Client: A tryptophan in a loop, just ahead of a short helical stretch, is the most distinctive residue of this site. The target is a DUF255 domain-containing protein from Mucilaginibacter, possibly just one domain of it.

The target sequence is: MKKLVLLICLSSLGLITGAKPDPVRFGNGINFTATTLAQSIRMAKEQKKLIFIDIYATWCAPCTMLKLRTFSSKKAGEFFNANFISLSLNGEEGEGLQLVRAYKLTAYPTMLILDSTGKPVIVTMGYMDAKTLIQFGKAGIEKSGQ

The starting design, a 68-residue minibinder, is: DLPPLTRENAEAFVATFREARARGRGVVNEDFDLPSLAAIYEVFGDKDEPQAFYSDDQLREVRAYLAQ

Co-folded model of the target and the binder:
């Protein structure tokens, strides 16, 4: 009944905070180069790209799977890095929560494409494999008028 | 037709599962194939934690898979 508390404590003690691995470049996947919405808008205008936003929750298993399998895909990376400024936001805090409220999002993960002014173009929800995610990105480009 | 989870990916998923449990949320595992369930099981180890994620039938199936 209380064994989960002990396991959590073990997990805390097992991690050494003074050293962290380099960010794992999955080598070939999507690069989430922006950290704020404002930065993503500036970069999108400068590079003449759209904005791709992943809105997740830290407890969302499909969100974790999306990151581990779909965003790490070479084909998804090649396509998204060429056409989008990519941003990943926790939907329970900060700008992610502001987007959840502003767009009345109802599920995680939610993936959004914005134009370079920050206006929404297309939205989808739920786990997607790399092929389907690329199709979503192509639909966003088409709807935006490029 | 997804490849089985690597050790590192299974560890990331277990961290997600632990966060969900701490917030009183359920975690569904129907999207995982048997090799991926086995990779996740090995990260949990032999503690009571797998019982919170797997059914009794899944535990038997995963343990049989790992014993081959």
């Amino acid at each position: 009944m209380k064994k989960l508390v002990l396991l959590i404590c073990l997990s805390s003690l097992g991690l050494i905070t003074g050293a962290k691995p380099d960010p794992v470049r999955f080598g070939n996947g999507i690069n989430f180069t922006a950290t704020t919405l404002a930065q993503s808008i500036r970069m999108a205008k400068e590079q003449k790209k759209l904005i791709f936003i992943d809105i997740y929750a830290t407890w969302c298993a499909p969100c974790t799977m999306l990151k581990l399998r779909t965003f790490s895909s070479k084909k998804a990376g090649e396509f998204f890095n060429a056409n989008f400024i990519s941003l990943s936001l926790n939907g329970e805090e900060g700008e992610g929560l502001q987007l959840v409220r502003a767009y009345k999002l109802t599920a995680y993960p939610t993936m959004l494409i914005l134009d370079s002014t920050g206006k929404p173009v297309i939205v989808t929800m739920g786990y997607m494999d790399a092929k389907t995610l690329i199709q979503f990105g192509k639909a966003g480009i088409e709807k935006s008028g490029q | 037709d997804l490849p089985p989870l690597t050790r590192e990916n299974a560890e990331a998923f277990v961290a997600t599962f632990r966060e969900a449990r701490a917030r009183g949320r359920g975690v569904v595992n129907e999207d995982f194939d048997l090799p991926s369930l086995a990779a996740i099981y090995e990260v949990f180890g032999d503690k009571d934690e797998p019982q919170a994620f797997y059914s009794d039938d899944q535990l038997r199936e995963v343990r049989a898979y790992l014993a081959q």

How does it sit on the target?

Consultant: All structures and binding effects here are computed estimates, with no experiment behind them. The binder's first helix runs from the target's Trp59 past Ala61 and Thr64 to Leu68. Its N-terminal loop and second helix meet the target's Arg69, and the loop between those helices covers the target's Met65. This design is the initial parent sequence, and a variant takes over only by improving on it.

Client: Take Pro3Asp/Asn9Ile/Arg18Gln. In the binder, Pro3 makes a backbone hydrogen bond to the target's Arg69, Asn9 rests on the target's Leu68, and Arg18 has no stable contact.

Consultant: By the model, this design is less likely to bind. It has no reliable docked position, so there are no new contacts to read, and no single replacement can be blamed.

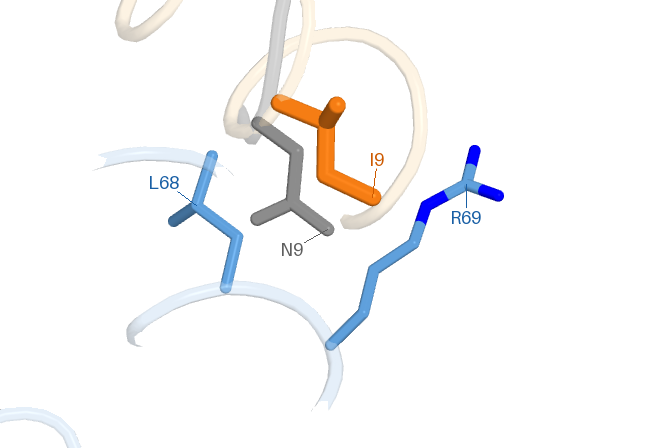
Asn9Ile near the target's Leu68 and Arg69, overlaid on the parent's pose, with the old side chain gray, the new one orange and target residues blue. Each close-up shows one of several predicted models, with close polar atoms joined by dashes; only those that persist from model to model count as bonds in the text.

Client: What about Phe32Leu? The binder's Phe32 lies in the connecting loop, against the target's Met65.

Consultant: Predicted binding becomes less likely, and the model cannot place the binder with confidence. Methionine packs well against aromatic rings, and the smaller leucine may be a poor substitute for that flat face.

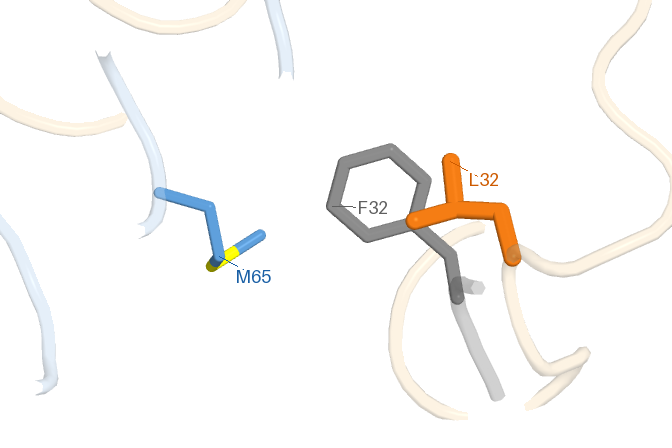
Phe32Leu beside the target's Met65, overlaid on the parent's pose.

Client: And Asn9Gln, at the first-helix position touching the target's Leu68?

Consultant: The modelled chance of binding is about the same, so the parent sequence stays. The pose shifts, but the longer amide still rests on Leu68.

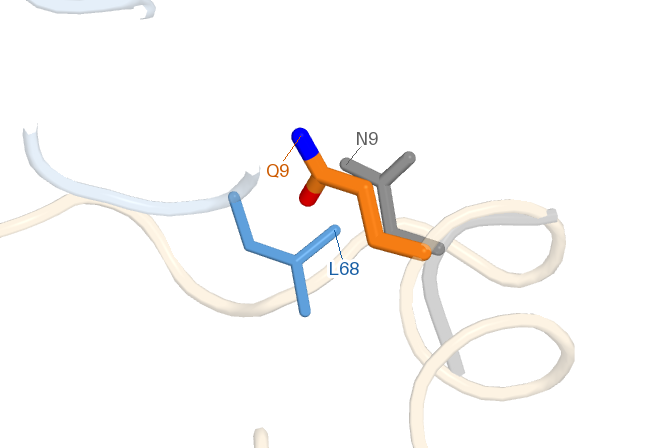
Asn9Gln beside the target's Leu68.

Client: Suppose we combine Asn9Gln/Val27Arg/Phe32Tyr. Asn9 and Phe32 touch the target's Leu68 and Met65, while the loop residue Val27 has no consistent partner.

Consultant: The model finds this more likely to bind, and it becomes the parent sequence. Gln9 keeps Leu68, Arg27 finds no partner, and Tyr32 reaches the target's Tyr127 as well as Met65. The binder's Glu19, Ala20 and Arg23 lose contacts with the target's Thr58, Trp59 and Glu92, respectively. The wider reach of the ring is a plausible reason for the gain, but Tyr32 is not separated from its companions.

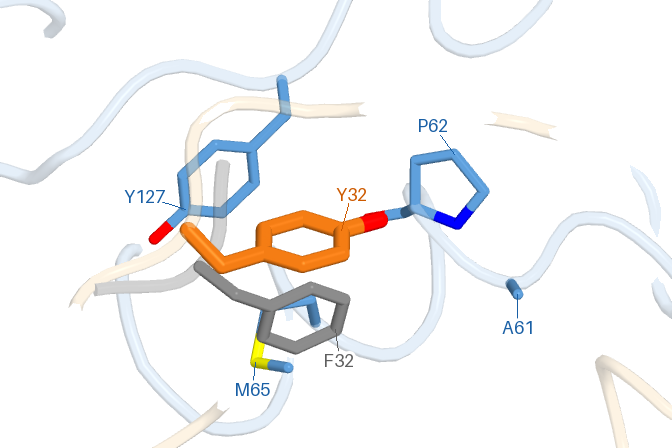
Phe32Tyr with the target's Ala61, Pro62, Met65 and Tyr127.

Client: In the binder's second helix, Ser36 touches the target's Met65 and hydrogen-bonds to its Arg69. What does Ser36Val do?

Consultant: It leaves the binder less likely to bind, by the model. Valine keeps Met65 but has no hydroxyl to offer Arg69, which probably matters. Elsewhere, the binder's Thr16 gains the target's Trp59 and Cys60, while its Leu5 and Val28 lose the target's Leu68 and Pro62.

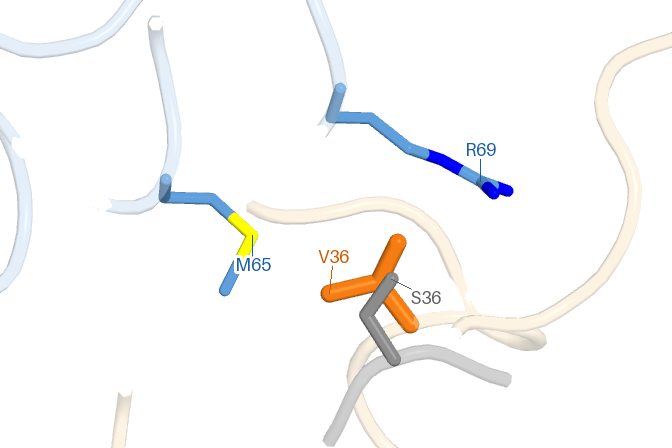
Ser36Val with the target's Met65 and Arg69.

Client: How about Pro50Arg? Pro50 is in the binder's third helix and makes no lasting contact with the target.

Consultant: Binding is predicted to be more likely, and Arg50 joins the parent sequence. It makes no lasting contact either, so the interface does not explain the gain. Arginine might suit the helix better, or offset some of the binder's negative charge.

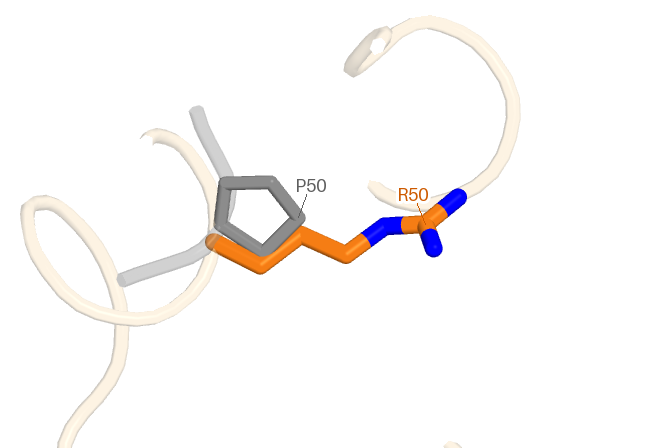
Pro50Arg, with no target residue near enough to be drawn.

Client: Consider Thr16Ser/Glu30Phe/Asp31Pro. The binder's Thr16 sits against the target's Ala61 and hydrogen-bonds to its Thr64. In the loop, Glu30 lies on the target's Pro62 and Tyr127, and Asp31 grazes Tyr127.

Consultant: That combination is less likely to bind in the model. Ser16 keeps Ala61 and the hydrogen bond, and adds a bond to the backbone of the target's Thr58, but no longer packs against Thr64. Phe30 adds the target's Gly126, and Pro31 has no stable contact. Lost packing or a stiffer loop could outweigh those additions.

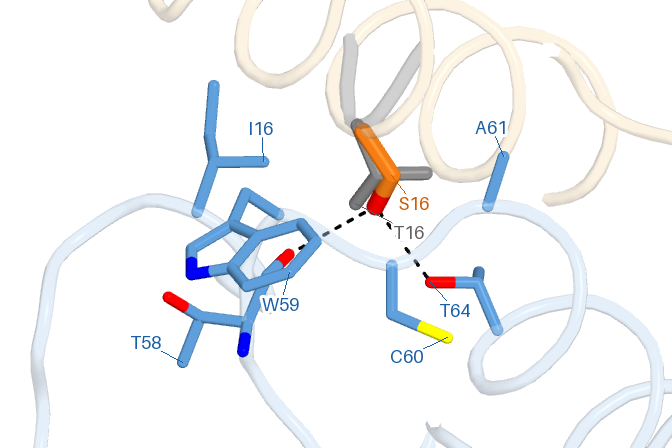
Thr16Ser with the target's Thr58, Trp59, Cys60, Ala61 and Thr64.

Client: And Glu30Val, changing only the residue that spans the target's Pro62 and Tyr127?

Consultant: The predicted likelihood of binding falls. Val30 reaches Tyr127 but not Pro62. Glutamate may fit because its flexible stem can lie across both rings while its charged tip stays in water.

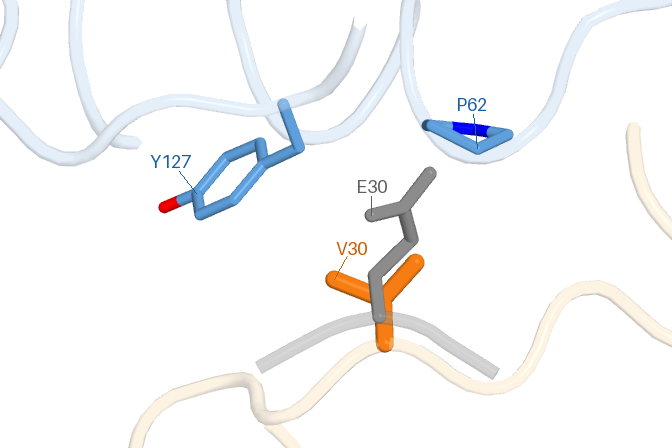
Glu30Val with the target's Pro62 and Tyr127.

Client: The binder's Phe17, in the first helix, only brushes the target's Ala61. What happens with Phe17Leu?

Consultant: The model rates it less likely to bind. Leu17 brushes Ala61 too, but the binder's Glu30 loses the target's Pro62. Perhaps the phenylalanine supports the loop from within the binder.

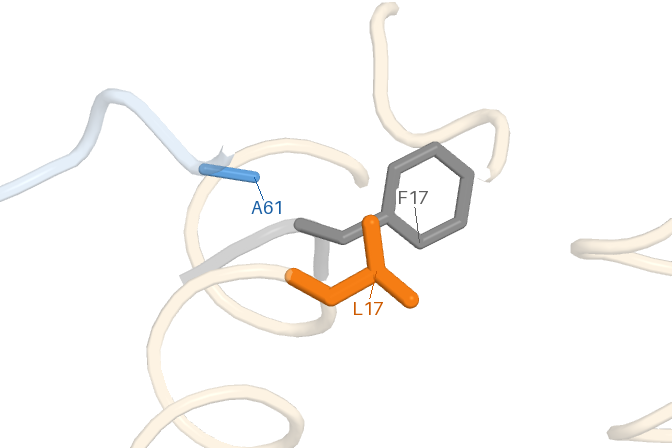
Phe17Leu near the target's Ala61.

Client: What of Thr16Glu, where the threonine meets the target's Ala61 and Thr64 and hydrogen-bonds to the latter?

Consultant: This design is far less likely to bind, by the model. Glu16 keeps the same partners and a hydrogen bond, so the contacts alone do not explain the drop. A longer, charged side chain may be costly to bury against this uncharged patch.

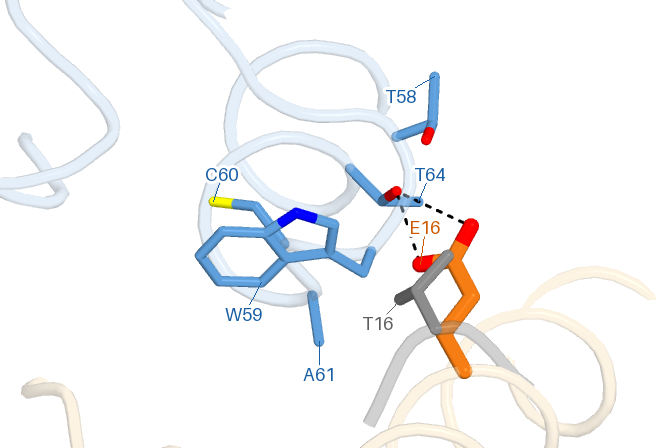
Thr16Glu with the target's Thr58, Trp59, Cys60, Ala61 and Thr64.

Client: Take Thr16Leu/Glu30Trp/Tyr32Ile. The old residues cover the target's Ala61 and Thr64, Pro62 and Tyr127, and Met65 and Tyr127, respectively.

Consultant: Modelled binding is much less likely, with no dependable pose. The design removes a hydrogen-bonding hydroxyl, adds bulk to the loop and drops the ring over Met65. Any of these could be responsible.

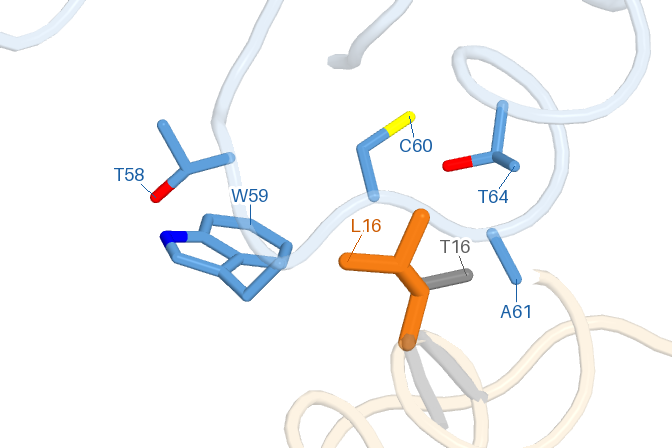
Thr16Leu near the target's Trp59, Ala61 and Thr64, overlaid on the parent's pose.

Client: The binder's loop residue Asp33 forms a salt bridge with the target's Arg69. How does Asp33Gln fare?

Consultant: The model makes it far less likely to bind and settles on no convincing complex. Glutamine is neutral and longer, so it cannot reproduce the salt bridge. That suggests the charge pair helps anchor the binder.

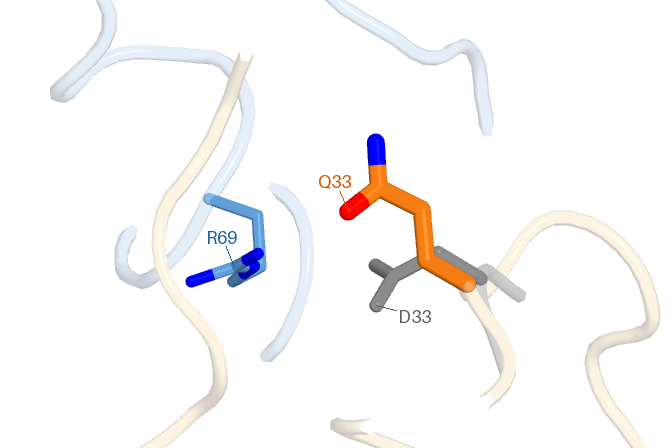
Asp33Gln beside the target's Arg69, overlaid on the parent's pose.

Client: What about Leu2Gln/Ala12Leu/Ala20Gly? The binder's Leu2 lies against the target's Arg69, Ser72 and Ser73. In the first helix, Ala12 grazes the target's Thr64, and Ala20 rests on its Trp59.

Consultant: This one is far more likely to bind, by the model, and becomes the parent sequence. Gln2 keeps touching Arg69 and Ser73, and hydrogen-bonds to Ser72 and the Arg69 backbone. Leu12 packs against Thr64, Gly20 hardly reaches Trp59, and the binder's Thr16 gains the target's Trp59 and Cys60. An amide suits that polar patch, leucine may fill a gap, and glycine may let the helix settle closer, but their shares cannot be separated.

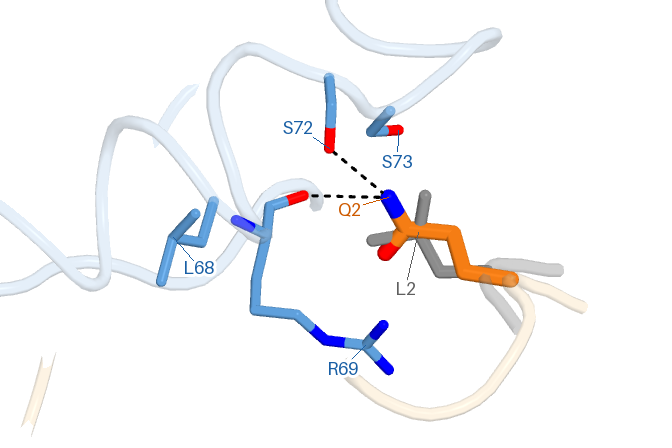
Leu2Gln with the target's Leu68, Arg69, Ser72 and Ser73.

Client: Consider Gln2Gly/Pro3Leu/Phe13His. Gln2 has those hydrogen bonds, Pro3 bonds through its backbone to the target's Arg69, and Phe13, in the first helix, covers the target's Ala61, Thr64 and Met65.

Consultant: The predicted chance of binding drops sharply. Gly2 only skims Arg69, Leu3 keeps the backbone bond, and His13 retains just Thr64. The binder's Glu19 gains a hydrogen bond to the target's Thr58, but its Glu30 and Tyr32 lose Tyr127, and its Ser36 loses Met65. Both the polar anchor and the hydrophobic center appear weakened.

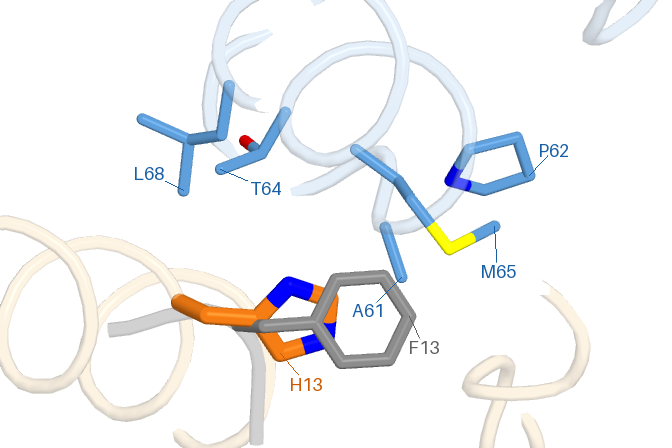
Phe13His with the target's Ala61, Pro62, Thr64, Met65 and Leu68.

Client: And Leu5Val? From the binder's N-terminal loop, Leu5 touches the target's Met65, Leu68 and Arg69.

Consultant: It is much less likely to bind, the model says. Val5 touches only Arg69. Being one carbon shorter, it apparently cannot reach the hydrophobic surface of Met65 and Leu68.

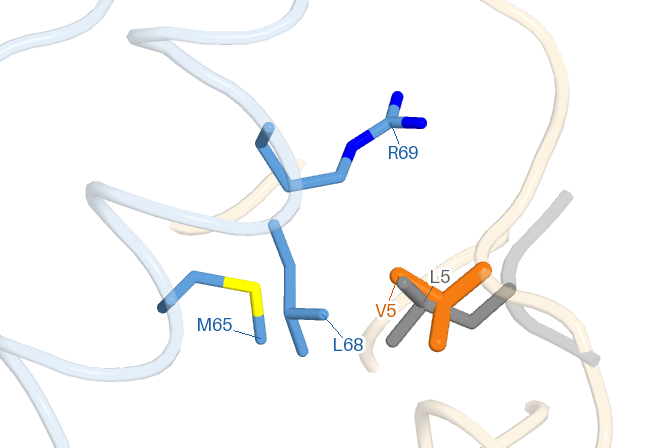
Leu5Val with the target's Met65, Leu68 and Arg69.

Client: How about Pro3Val/Arg23Tyr/Glu30Leu? Pro3 has its backbone bond to the target's Arg69, Arg23 lies on the target's Trp59, and Glu30 spans its Pro62 and Tyr127.

Consultant: By the model, binding becomes far less likely. Val3 and Tyr23 keep the old contacts, but Leu30 has no stable partner, and the binder's Gln2 loses both hydrogen bonds. Proline may hold the N-terminus in position, though the loss at position 30 could matter as much.

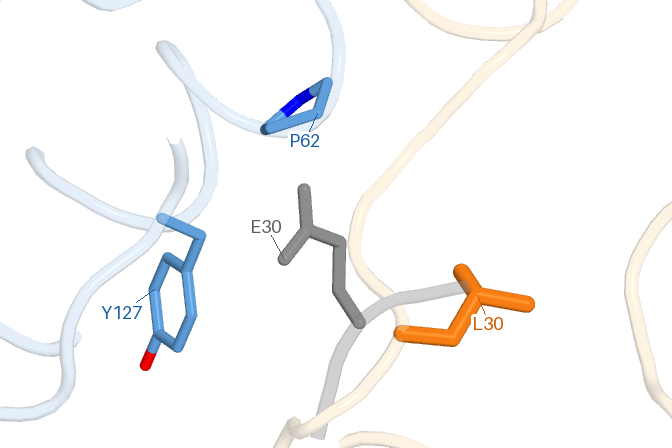
Glu30Leu with the target's Pro62 and Tyr127.

Client: What does Ser36Val do in the current parent sequence, where the serine still touches the target's Met65 and hydrogen-bonds to its Arg69?

Consultant: Here too the design is predicted to be less likely to bind. Val36 touches both residues without the hydrogen bond. The binder's Glu30 gains a bond to the backbone of the target's Tyr127, while its Gln2 loses the one to Ser72. Two backgrounds now suggest that the hydroxyl is useful.

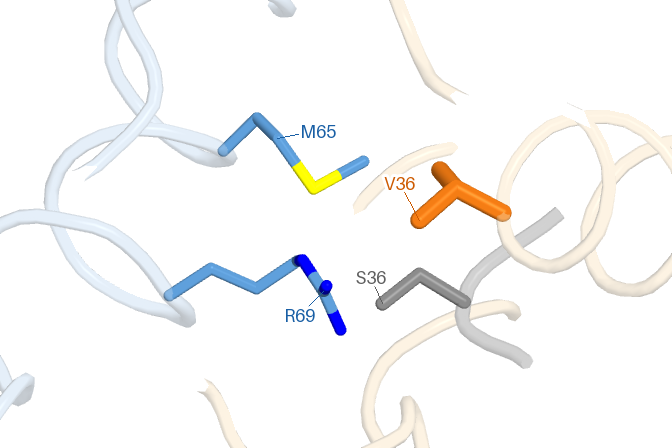
Ser36Val with the target's Met65 and Arg69.

Client: And Gln9Trp/Glu19Met/Gly20Phe? Along the first helix, Gln9 rests on the target's Leu68, Glu19 lies on its Trp59, and Gly20 just skims Trp59.

Consultant: The model judges it far less likely to bind and offers no trustworthy pose. The large rings may crowd the helix off the target, but no replacement is isolated.

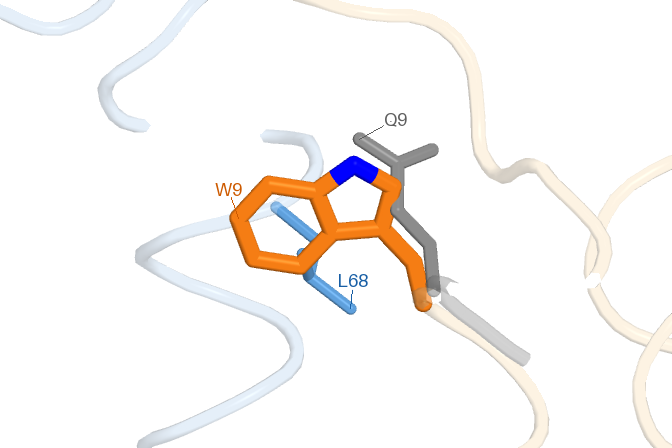
Gln9Trp beside the target's Leu68, overlaid on the parent's pose.

Client: Which design comes out best overall?

Consultant: The one carrying Leu2Gln/Asn9Gln/Ala12Leu/Ala20Gly/Val27Arg/Phe32Tyr/Pro50Arg. By the model, it is far more likely to bind than the starting design, and its interface is confidently predicted.

Its sequence is: DQPPLTREQAELFVATFREGRARGRGRVNEDYDLPSLAAIYEVFGDKDERQAFYSDDQLREVRAYLAQ

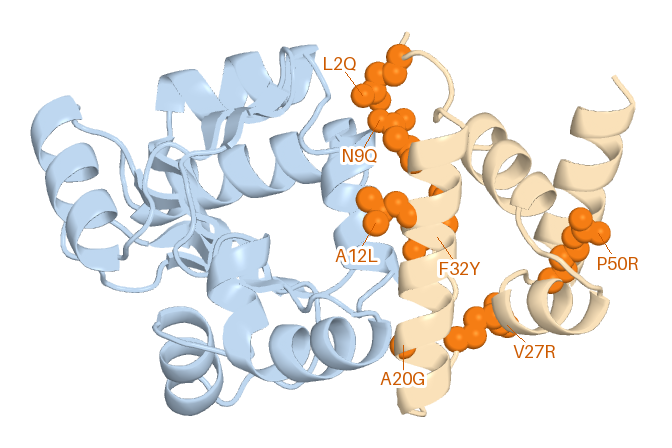
The final complex, with the target pale blue, the binder pale orange and side chains that differ from the start as orange spheres.

Client: So what does this target want from a binder?

Consultant: The predictions favor polar partners around the target's Arg69: a salt bridge from Asp33, a hydroxyl from Ser36 and a backbone bond from Pro3, with Gln2 also reaching the target's Ser72. Over the target's Ala61, Thr64, Met65 and Leu68, they favor hydrophobic cover from Leu5, Leu12, Phe13 and an aromatic ring at position 32, with Gln9 alongside. The binder's Thr16 supplies a small hydrogen-bonding group at Thr64, and its Glu30 spans the target's Pro62 and Tyr127. The target's Trp59 is flanked by the binder's Glu19, Arg23 and Arg25. The evidence for positions 2, 3, 12 and 13 comes only from combined replacements.

The predictions argue against neutralizing Asp33, shortening Leu5, putting glutamate at 16, using valine at 30 or 36, or trading the ring at 32 for an aliphatic side chain. They also favor Phe17 and Arg50, which have little or no target contact and may act through the binder's own structure.